Engineer: The site on this redoxin domain-containing protein from a Betaproteobacteria bacterium mixes aromatic and aliphatic side chains with charges and exposed loop backbone. How does an 89-residue minibinder cover the greasy parts while satisfying the polar ones?

Target: MAGLAARAGRCWARLGLIVVLGFAGASHAAAPVTGKLVVPATAAVAPLELRDMAGKLHRLSDYRGKVVLVNFWASWCEPCRDEMPSMNVLKQRMDGIRKDAFVVLAVNYAENEIRIGTFLQQQPLDFPVLLDPFSEVWRAWKPGLLPASFLIGRDGGLRYRVLGELDWAGPEAERAVRGLMQEKP

Starting binder: MLSEREQRKYEELLRKAKGKSREEQLELFTEFFNEVFPDDPEAQERFEAFLELLKDQPDILHQKGQLLEAFKNFFENIQYARERRREEQ

The two are predicted to dock like this:
């Protein structure tokens, strides 16, 4: 009796997965997902408190007064890696306007520091990489996609969400971040 | 740590999955995951969330080997998380 119920539960989970992913797999492999800046229904932001690769603790509240790009990524996620250089470009441009007024926090999805360290030897990043190995921040923020990014205003409120890859060096992203930097604190 | 049996099954999975279609790889991963973690609800929840993430990410999978690499990373992190929980007890 108990063994049959357990096996039936596992069978259901497998069947549900196969059907859903099979239909998605019938679509072309393919076209990259192109993200857009979306104004969210609420400005509420889940907590973020994570250590970076150097062990320094970062709290989102430590960045009040600044515009923050919270980016979710994984080392196996090619579009995540593809967009990251444009974040460096944007950071440098905003520093040219007002140094350290714009911050990028790259929250790693569910990888350990050994895996992340190996990746960073191949692709160094100019902004903090934060560790979320138990997916606590991921579950609280519910991004739903990789990459996913959230622009946080100077008051700590969520201003934009981007699901999918974006050219952060492009005019839309630059205009949005500069606008947020000009808001009153 | 994996048992010797689990390690052999993992290595066999990696060999079987190489060069297979997306659908075949996902079936192999699901069968392996359910066999290794049958009674771990936290791991099951994380695996289901991971598969849901992959469902909505066609461009993550457009290069050969990306799905296999994503699963290898996920599985390694599940092992890491389980070891951290044991150390906290």
């Amino acid at each position: 009796m108990a063994g049959l119920a357990a096996r039936a539960g596992r069978c259901w989970a497998r069947l549900g997965l196969i059907v859903v992913l099979g239909f998605a797999g019938a679509s072309h492999a393919a076209a990259p997902v192109t993200g857009k800046l979306v104004v969210p229904a609420t400005a509420a932001v889940a907590p973020l408190e994570l250590r970076d690769m150097a062990g320094k603790l970062h709290r989102l509240s430590d960045y009040r007064g600044k515009v923050v790009l919270v980016n979710f990524w994984a080392s196996w996620c090619e579009p995540c890696r593809d967009e990251m250089p444009s974040m460096n470009v944007l950071k440098q441009r905003m520093d040219g306007i007002r140094k350290d007024a714009f911050v990028v926090l790259a929250v790693n999805y569910a990888e350990n520091e050994i895996r992340i360290g190996t990746f960073l030897q191949q692709q160094p990043l100019d902004f903090p990489v934060l560790l979320d190995p138990f997916s606590e921040v991921w579950r609280a923020w519910k991004p739903g996609l990789l990459p996913a990014s959230f622009l946080i205003g100077r008051d700590g409120g969520l201003r934009y969400r981007v699901l999918g890859e974006l050219d952060w060096a492009g005019p839309e992203a630059e205009r949005a971040v500069r606008g947020l930097m000009q808001e009153k604190p | 740590m994996l048992s010797e049996r689990e390690q052999r099954k993992y290595e066999e999975l990696l060999r079987k999955a190489k060069g297979k279609s997306r659908e075949e790889q996902l079936e192999l991963f699901t069968e392996f995951f359910n066999e290794v973690f049958p009674d771990d609800p936290e791991a099951q929840e994380r695996f289901e969330a991971f598969l849901e993430l992959l469902k909505d990410q066609p461009d993550i999978l457009h290069q050969k080997g990306q799905l296999l690499e994503a699963f290898k990373n996920f599985f390694e992190n599940i092992q890491y998380a389980r070891e951290r929980r044991r150390e906290e007890q």

Analyst: All the structures and outcomes here come from modelling, and real binding may differ.

Engineer: Binder Ala49, in helix 3, has no steady target contact. Does A49D leave predicted binding better or worse?

Analyst: Far better, so it becomes the running best. Asp49 only grazes target Tyr109, Trp138 and Arg139, but its negative charge probably complements the arginine. The binder shifts, and its Arg46 gains a hydrogen bond to target Ser135.

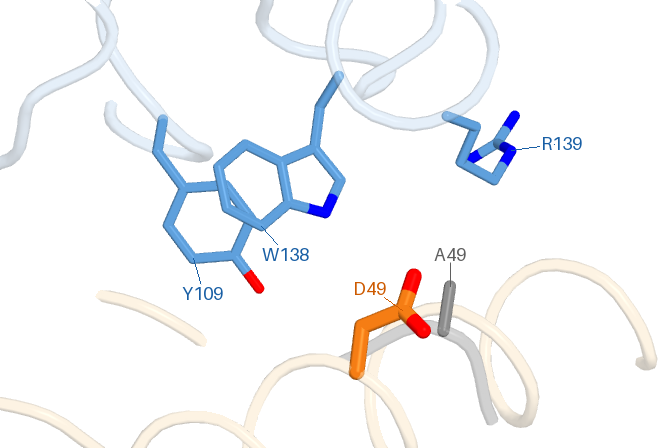
A49D beside target Tyr109, Trp138 and Arg139, with the old side chain gray, the new one orange and target residues blue. Only one of the repeated predictions is pictured each time, with dashes for its possible hydrogen bonds; the text counts only contacts that most of the models share.

Engineer: Categorise L26I, E45A and Q57M together. Binder Leu26 has no steady contact, Glu45 brushes target Arg139, and loop residue Gln57 packs against target Leu145 and hydrogen-bonds to the Leu146 backbone.

Analyst: Affinity-reducing, as predicted. Ile26 and Ala45 make no steady contact, and Met57 just skims target Trp76 in a shifted pose. The lost hydrogen bond may matter, but no substitution is isolated.

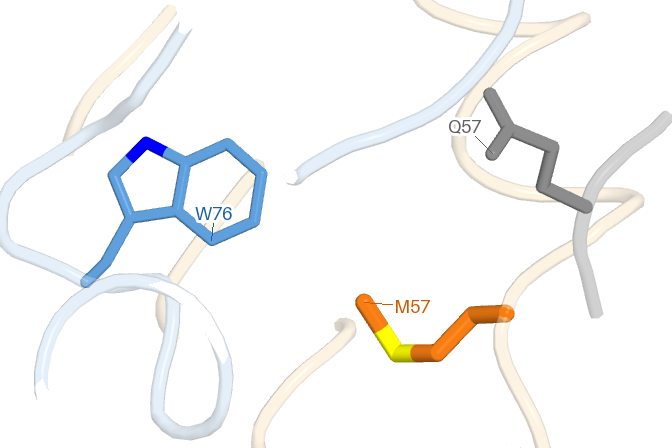
Q57M near target Trp76, with the old binder laid onto the new pose.

Engineer: Binder Phe74, in helix 5, lightly touches target Tyr109. Does F74N improve predicted binding?

Analyst: No, it worsens. Asn74 grazes target Ala110, and binder Asn77 and Tyr80 lose their contacts with target Pro133. The ring may help seat this helix.

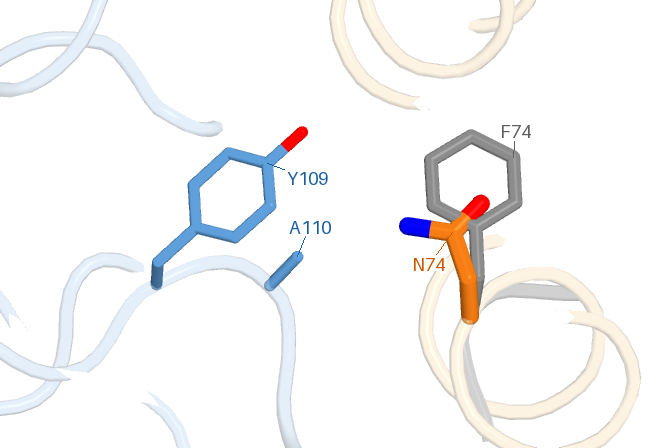
F74N with target Tyr109 and Ala110.

Engineer: Binder Ile60, in helix 4, packs against target Trp76, Cys77 and Leu146, with a backbone hydrogen bond to Glu78. Is I60F better or worse?

Analyst: Worse, in the model. Phe60 keeps only Trp76 and the binder moves, suggesting the ring is too bulky.

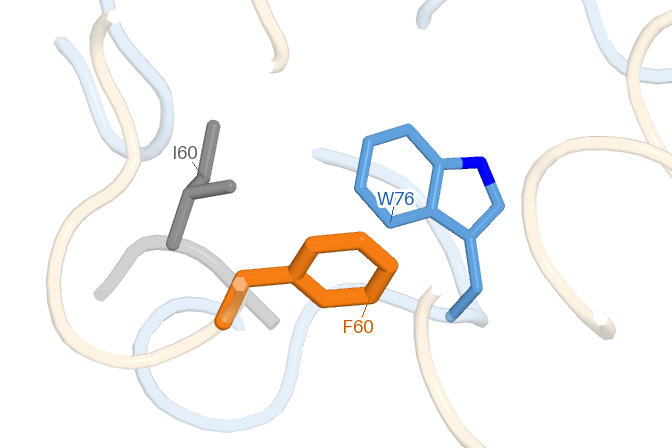
I60F against target Trp76, with the old binder laid onto the new pose.

Engineer: Binder Arg46, in helix 3, hydrogen-bonds to target Ser135 and the Pro133 backbone, packs against Phe134 and Ser135, and lies near the like-charged Arg139. How would you class R46A?

Analyst: As reducing predicted affinity. Ala46 retains only glancing contacts and the pose shifts. A methyl group is probably too small to cover this loop.

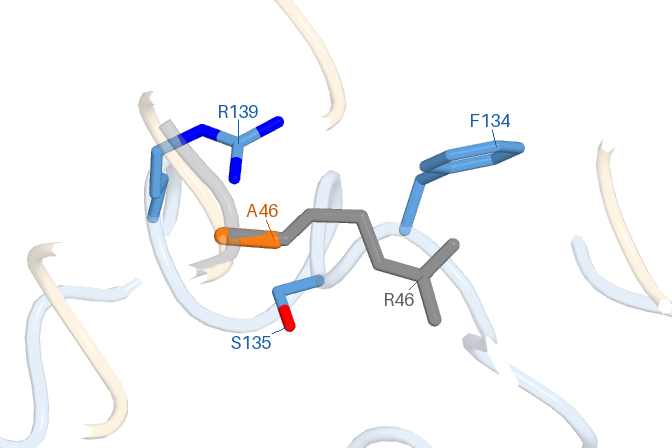
R46A near target Phe134, Ser135 and Arg139, with the old binder laid onto the new pose.

Engineer: Does replacing that same arginine through R46H help?

Analyst: No, predicted binding stays about the same, and Arg46 is kept. His46 also loses the hydrogen bonds and touches lightly, so the contacts don't explain its advantage over alanine. A larger polar side chain may suffice.

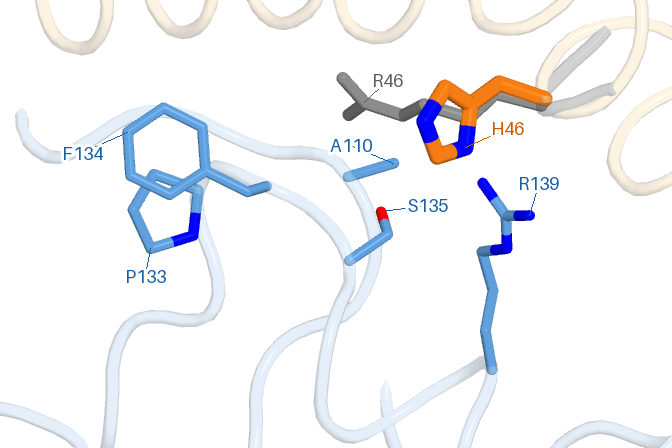
R46H with target Ala110, Pro133, Phe134, Ser135 and Arg139.

Engineer: Tell me how Q57D compares with the running best, where binder Gln57 contacts target Leu145 and the Leu146 backbone.

Analyst: It is predicted to bind worse. Asp57 scarcely reaches either leucine, and the binder shifts. A shorter, charged side chain seems a poor match for this greasy loop.

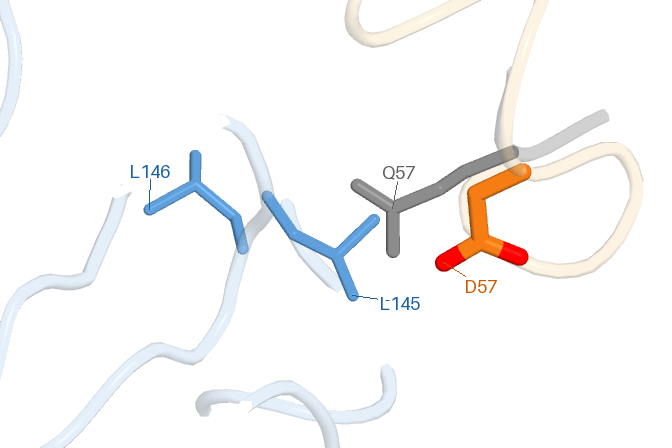
Q57D beside target Leu145 and Leu146.

Engineer: Categorise L26D, P41L and L53I. Binder Leu26 and Pro41 lack steady contacts, while Leu53, in helix 3, nestles among target Tyr109, Trp138, Leu145 and Leu146.

Analyst: The set lowers computed affinity. Positions 26 and 41 still make no steady contact, Ile53 loses Leu145, and the pose changes. Isoleucine's branching may fit less well, though the other substitutions could disturb the fold.

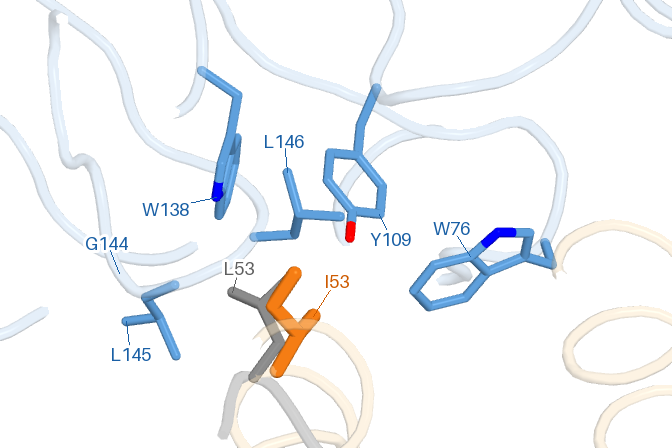
L53I among target Trp76, Tyr109, Trp138, Gly144, Leu145 and Leu146.

Engineer: Binder Asp56, at the end of helix 3, has no steady contact. Does D56N strengthen binding?

Analyst: Yes, predicted binding goes up, and this design is the new running best. Asn56 hydrogen-bonds to the target Gly144 backbone. As the binder resettles, its Lys64 forms a salt bridge with target Glu78, while its Gln57 and Ile60 lose packing. Shedding a charge beside the loop may be what helps.

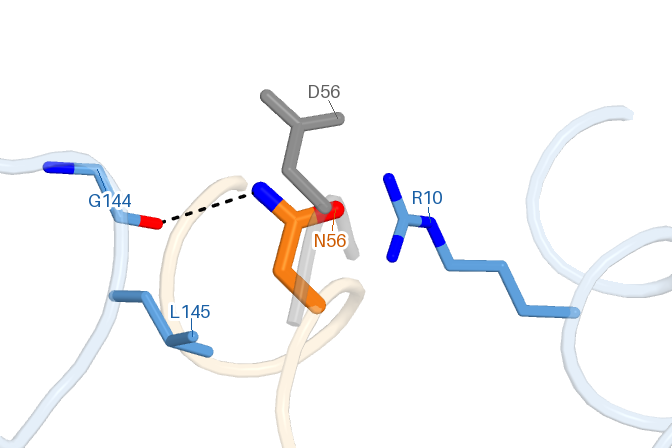
D56N with target Arg10, Gly144 and Leu145, the old binder laid onto the new pose.

Engineer: Binder Gln57 now only brushes target Trp76, Leu145 and Leu146. Is Q57M alone better or worse?

Analyst: Worse, by prediction. Met57 skims just Trp76, and the hydrogen bonds from binder Asn56 to target Gly144 and binder Arg46 to target Ser135 disappear. Glutamine may help position its neighbours.

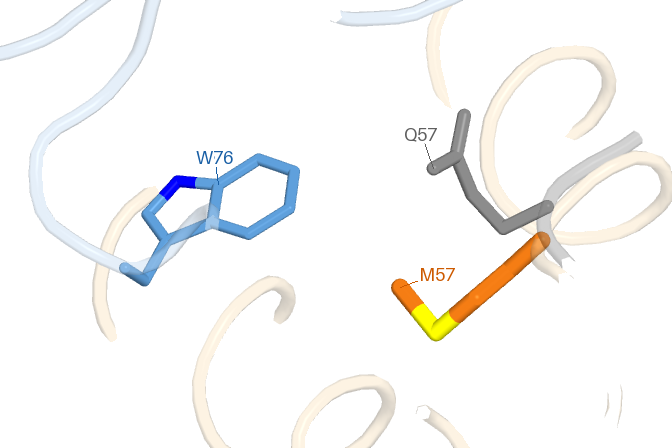
Q57M near target Trp76, with the old binder laid onto the new pose.

Engineer: Classify Q57M with F74T and A81I. Alongside Gln57's light contacts, binder Phe74 now rests on target Ala110, and binder Ala81, in helix 5, on target Pro133 and Phe134.

Analyst: Strongly affinity-reducing, in the model. Met57 grazes target Trp76, Thr74 loses contact, and Ile81 keeps alanine's partners in a shifted pose. Lost packing or crowding could contribute, but the causes can't be separated.

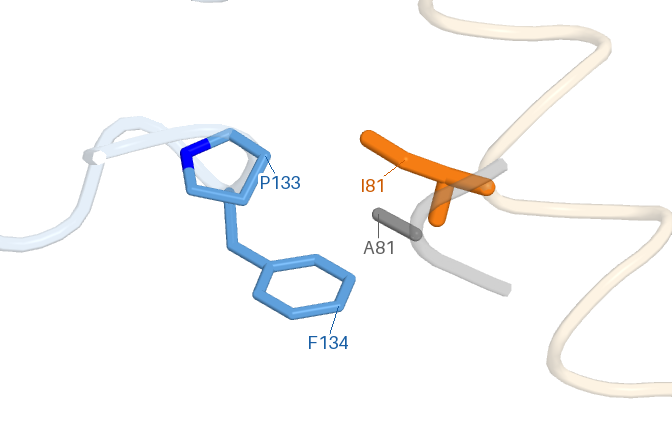
A81I against target Pro133 and Phe134.

Engineer: Binder Asn56 hydrogen-bonds to the target Gly144 backbone. Is N56S an improvement?

Analyst: No, expected binding is about equal, so Asn56 stays. Ser56 only brushes target Gly144 and Leu145. That suggests being neutral matters more here than making the hydrogen bond.

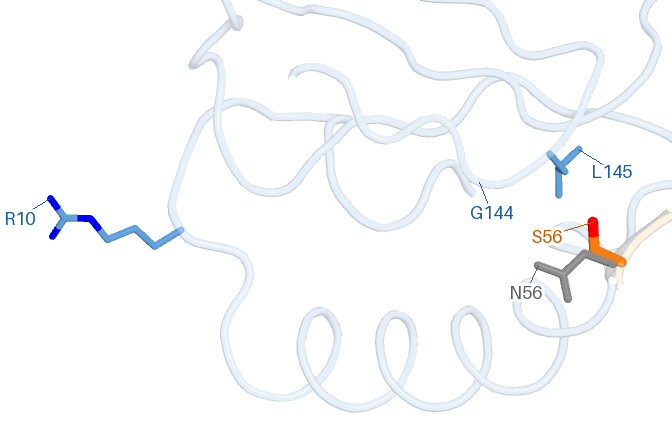
N56S with target Arg10, Gly144 and Leu145.

Engineer: Binder Asp49 sits loosely by target Tyr109, Trp138 and Arg139. Where does D49Y leave binding?

Analyst: Far worse, as modelled, although Tyr49 packs against Arg139. With both alanine and tyrosine trailing aspartate, the negative charge looks more valuable than added contact.

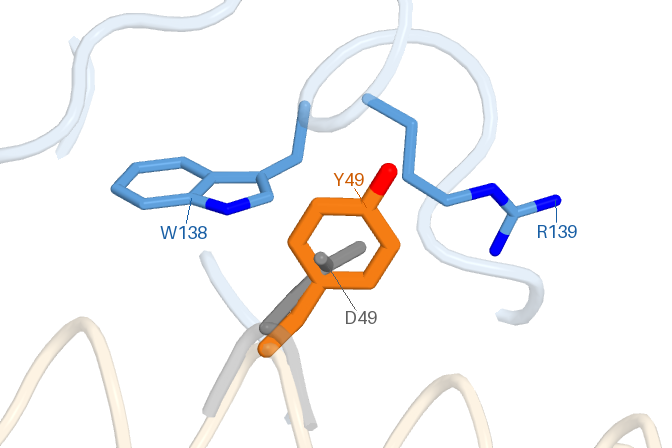
D49Y beside target Trp138 and Arg139.

Engineer: Categorise R22P, Q57M and Y80K. Binder Arg22 has no steady contact and Gln57 only light ones. Binder Tyr80, in helix 5, packs against target Asn112 and hydrogen-bonds to Glu113.

Analyst: Predicted affinity falls sharply. The pose shifts and Met57 packs against target Trp76 and Leu146, but Lys80 merely grazes Asn112. Pro22 makes no steady contact and might strain helix 2. No single substitution can be blamed.

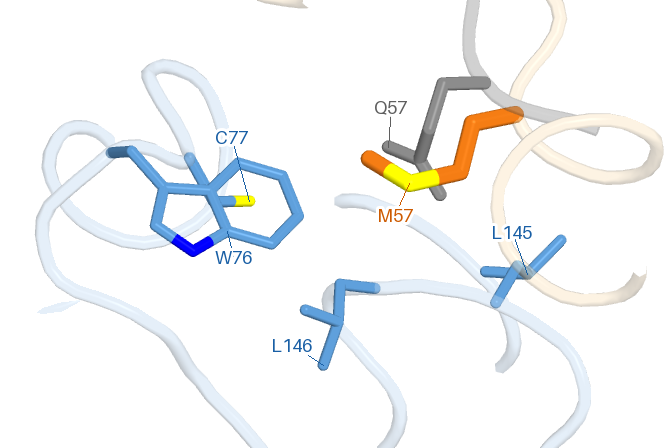
Q57M with target Trp76, Cys77, Leu145 and Leu146, the old binder laid onto the new pose.

Engineer: Binder Glu76, in helix 5, forms a salt bridge with target Arg115. Does E76N bind better?

Analyst: No, it is predicted to bind worse. Asn76 has no steady contact, probably lacking both the charge and the reach to engage the arginine.

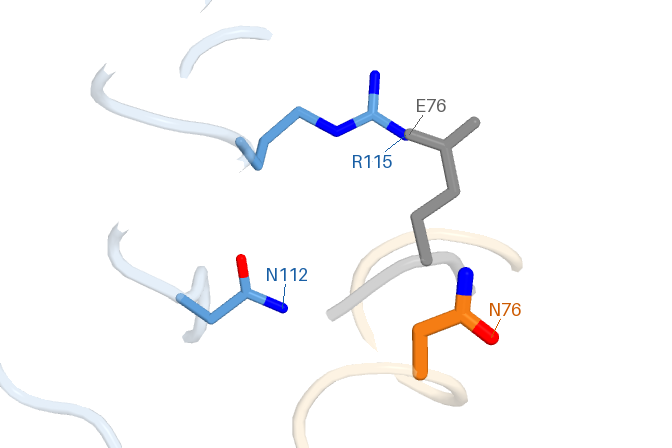
E76N near target Asn112 and Arg115.

Engineer: Binder Ile60 now has no steady contact. In helix 5, Glu69 packs against target Trp76, and Asn73 packs against and hydrogen-bonds to target Glu111 and Arg115. Are I60A, E69A and N73A together better or worse?

Analyst: Better, in the model, and all are kept. Ala60 makes no steady contact, Ala69 brushes Trp76, and Ala73 keeps the packing without the hydrogen bonds. Binder Leu61 gains contact with target Trp76. Alanine may stabilise the helices or ease crowding, but the credit belongs to the set.

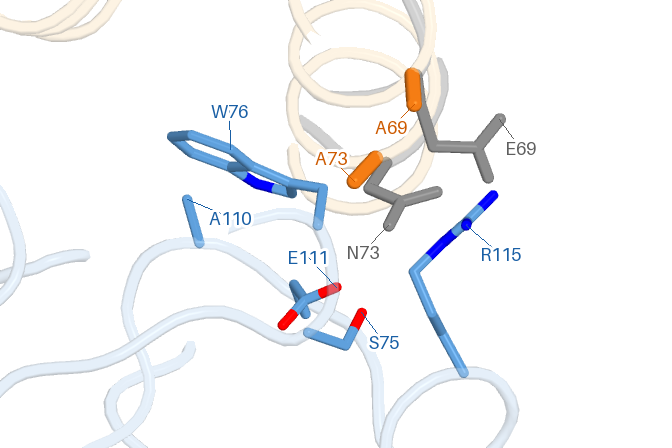
N73A and E69A with target Ser75, Trp76, Ala110, Glu111 and Arg115.

Engineer: Which design is best overall?

Analyst: That one, carrying A49D, D56N, I60A, E69A and N73A. It is predicted to bind far better than the start, with a confidently modelled interface.

Final binder: MLSEREQRKYEELLRKAKGKSREEQLELFTEFFNEVFPDDPEAQERFEDFLELLKNQPDALHQKGQLLAAFKAFFENIQYARERRREEQ

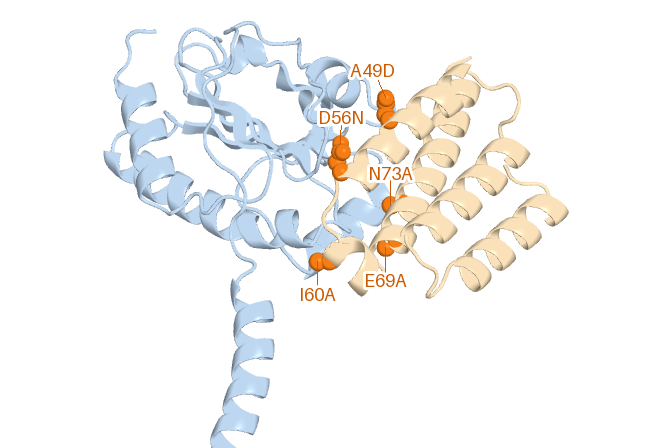
The final complex, with the target pale blue, the binder pale orange and side chains that differ from the start as orange spheres.

Engineer: What does this target want from a binder?

Analyst: The predictions favor acidic side chains facing its arginines: binder Asp49 near Arg139 and Glu76 against Arg115. They also favor arginine or histidine at binder position 46, a neutral polar residue at 56, glutamine at 57 and phenylalanine at 74. Alanines at 60, 69 and 73 work as a group.

In the final model, binder Phe50, Leu53 and Leu61 cover the hydrophobic patch around target Trp76 and Tyr109, while binder Lys64 and Tyr80 engage target Glu78 and Glu113, though none of these is tested alone. The predictions argue against tyrosine at binder position 49, phenylalanine at 60, alanine at 46, aspartate at 56 or 57, methionine at 57, and asparagine at 74 or 76.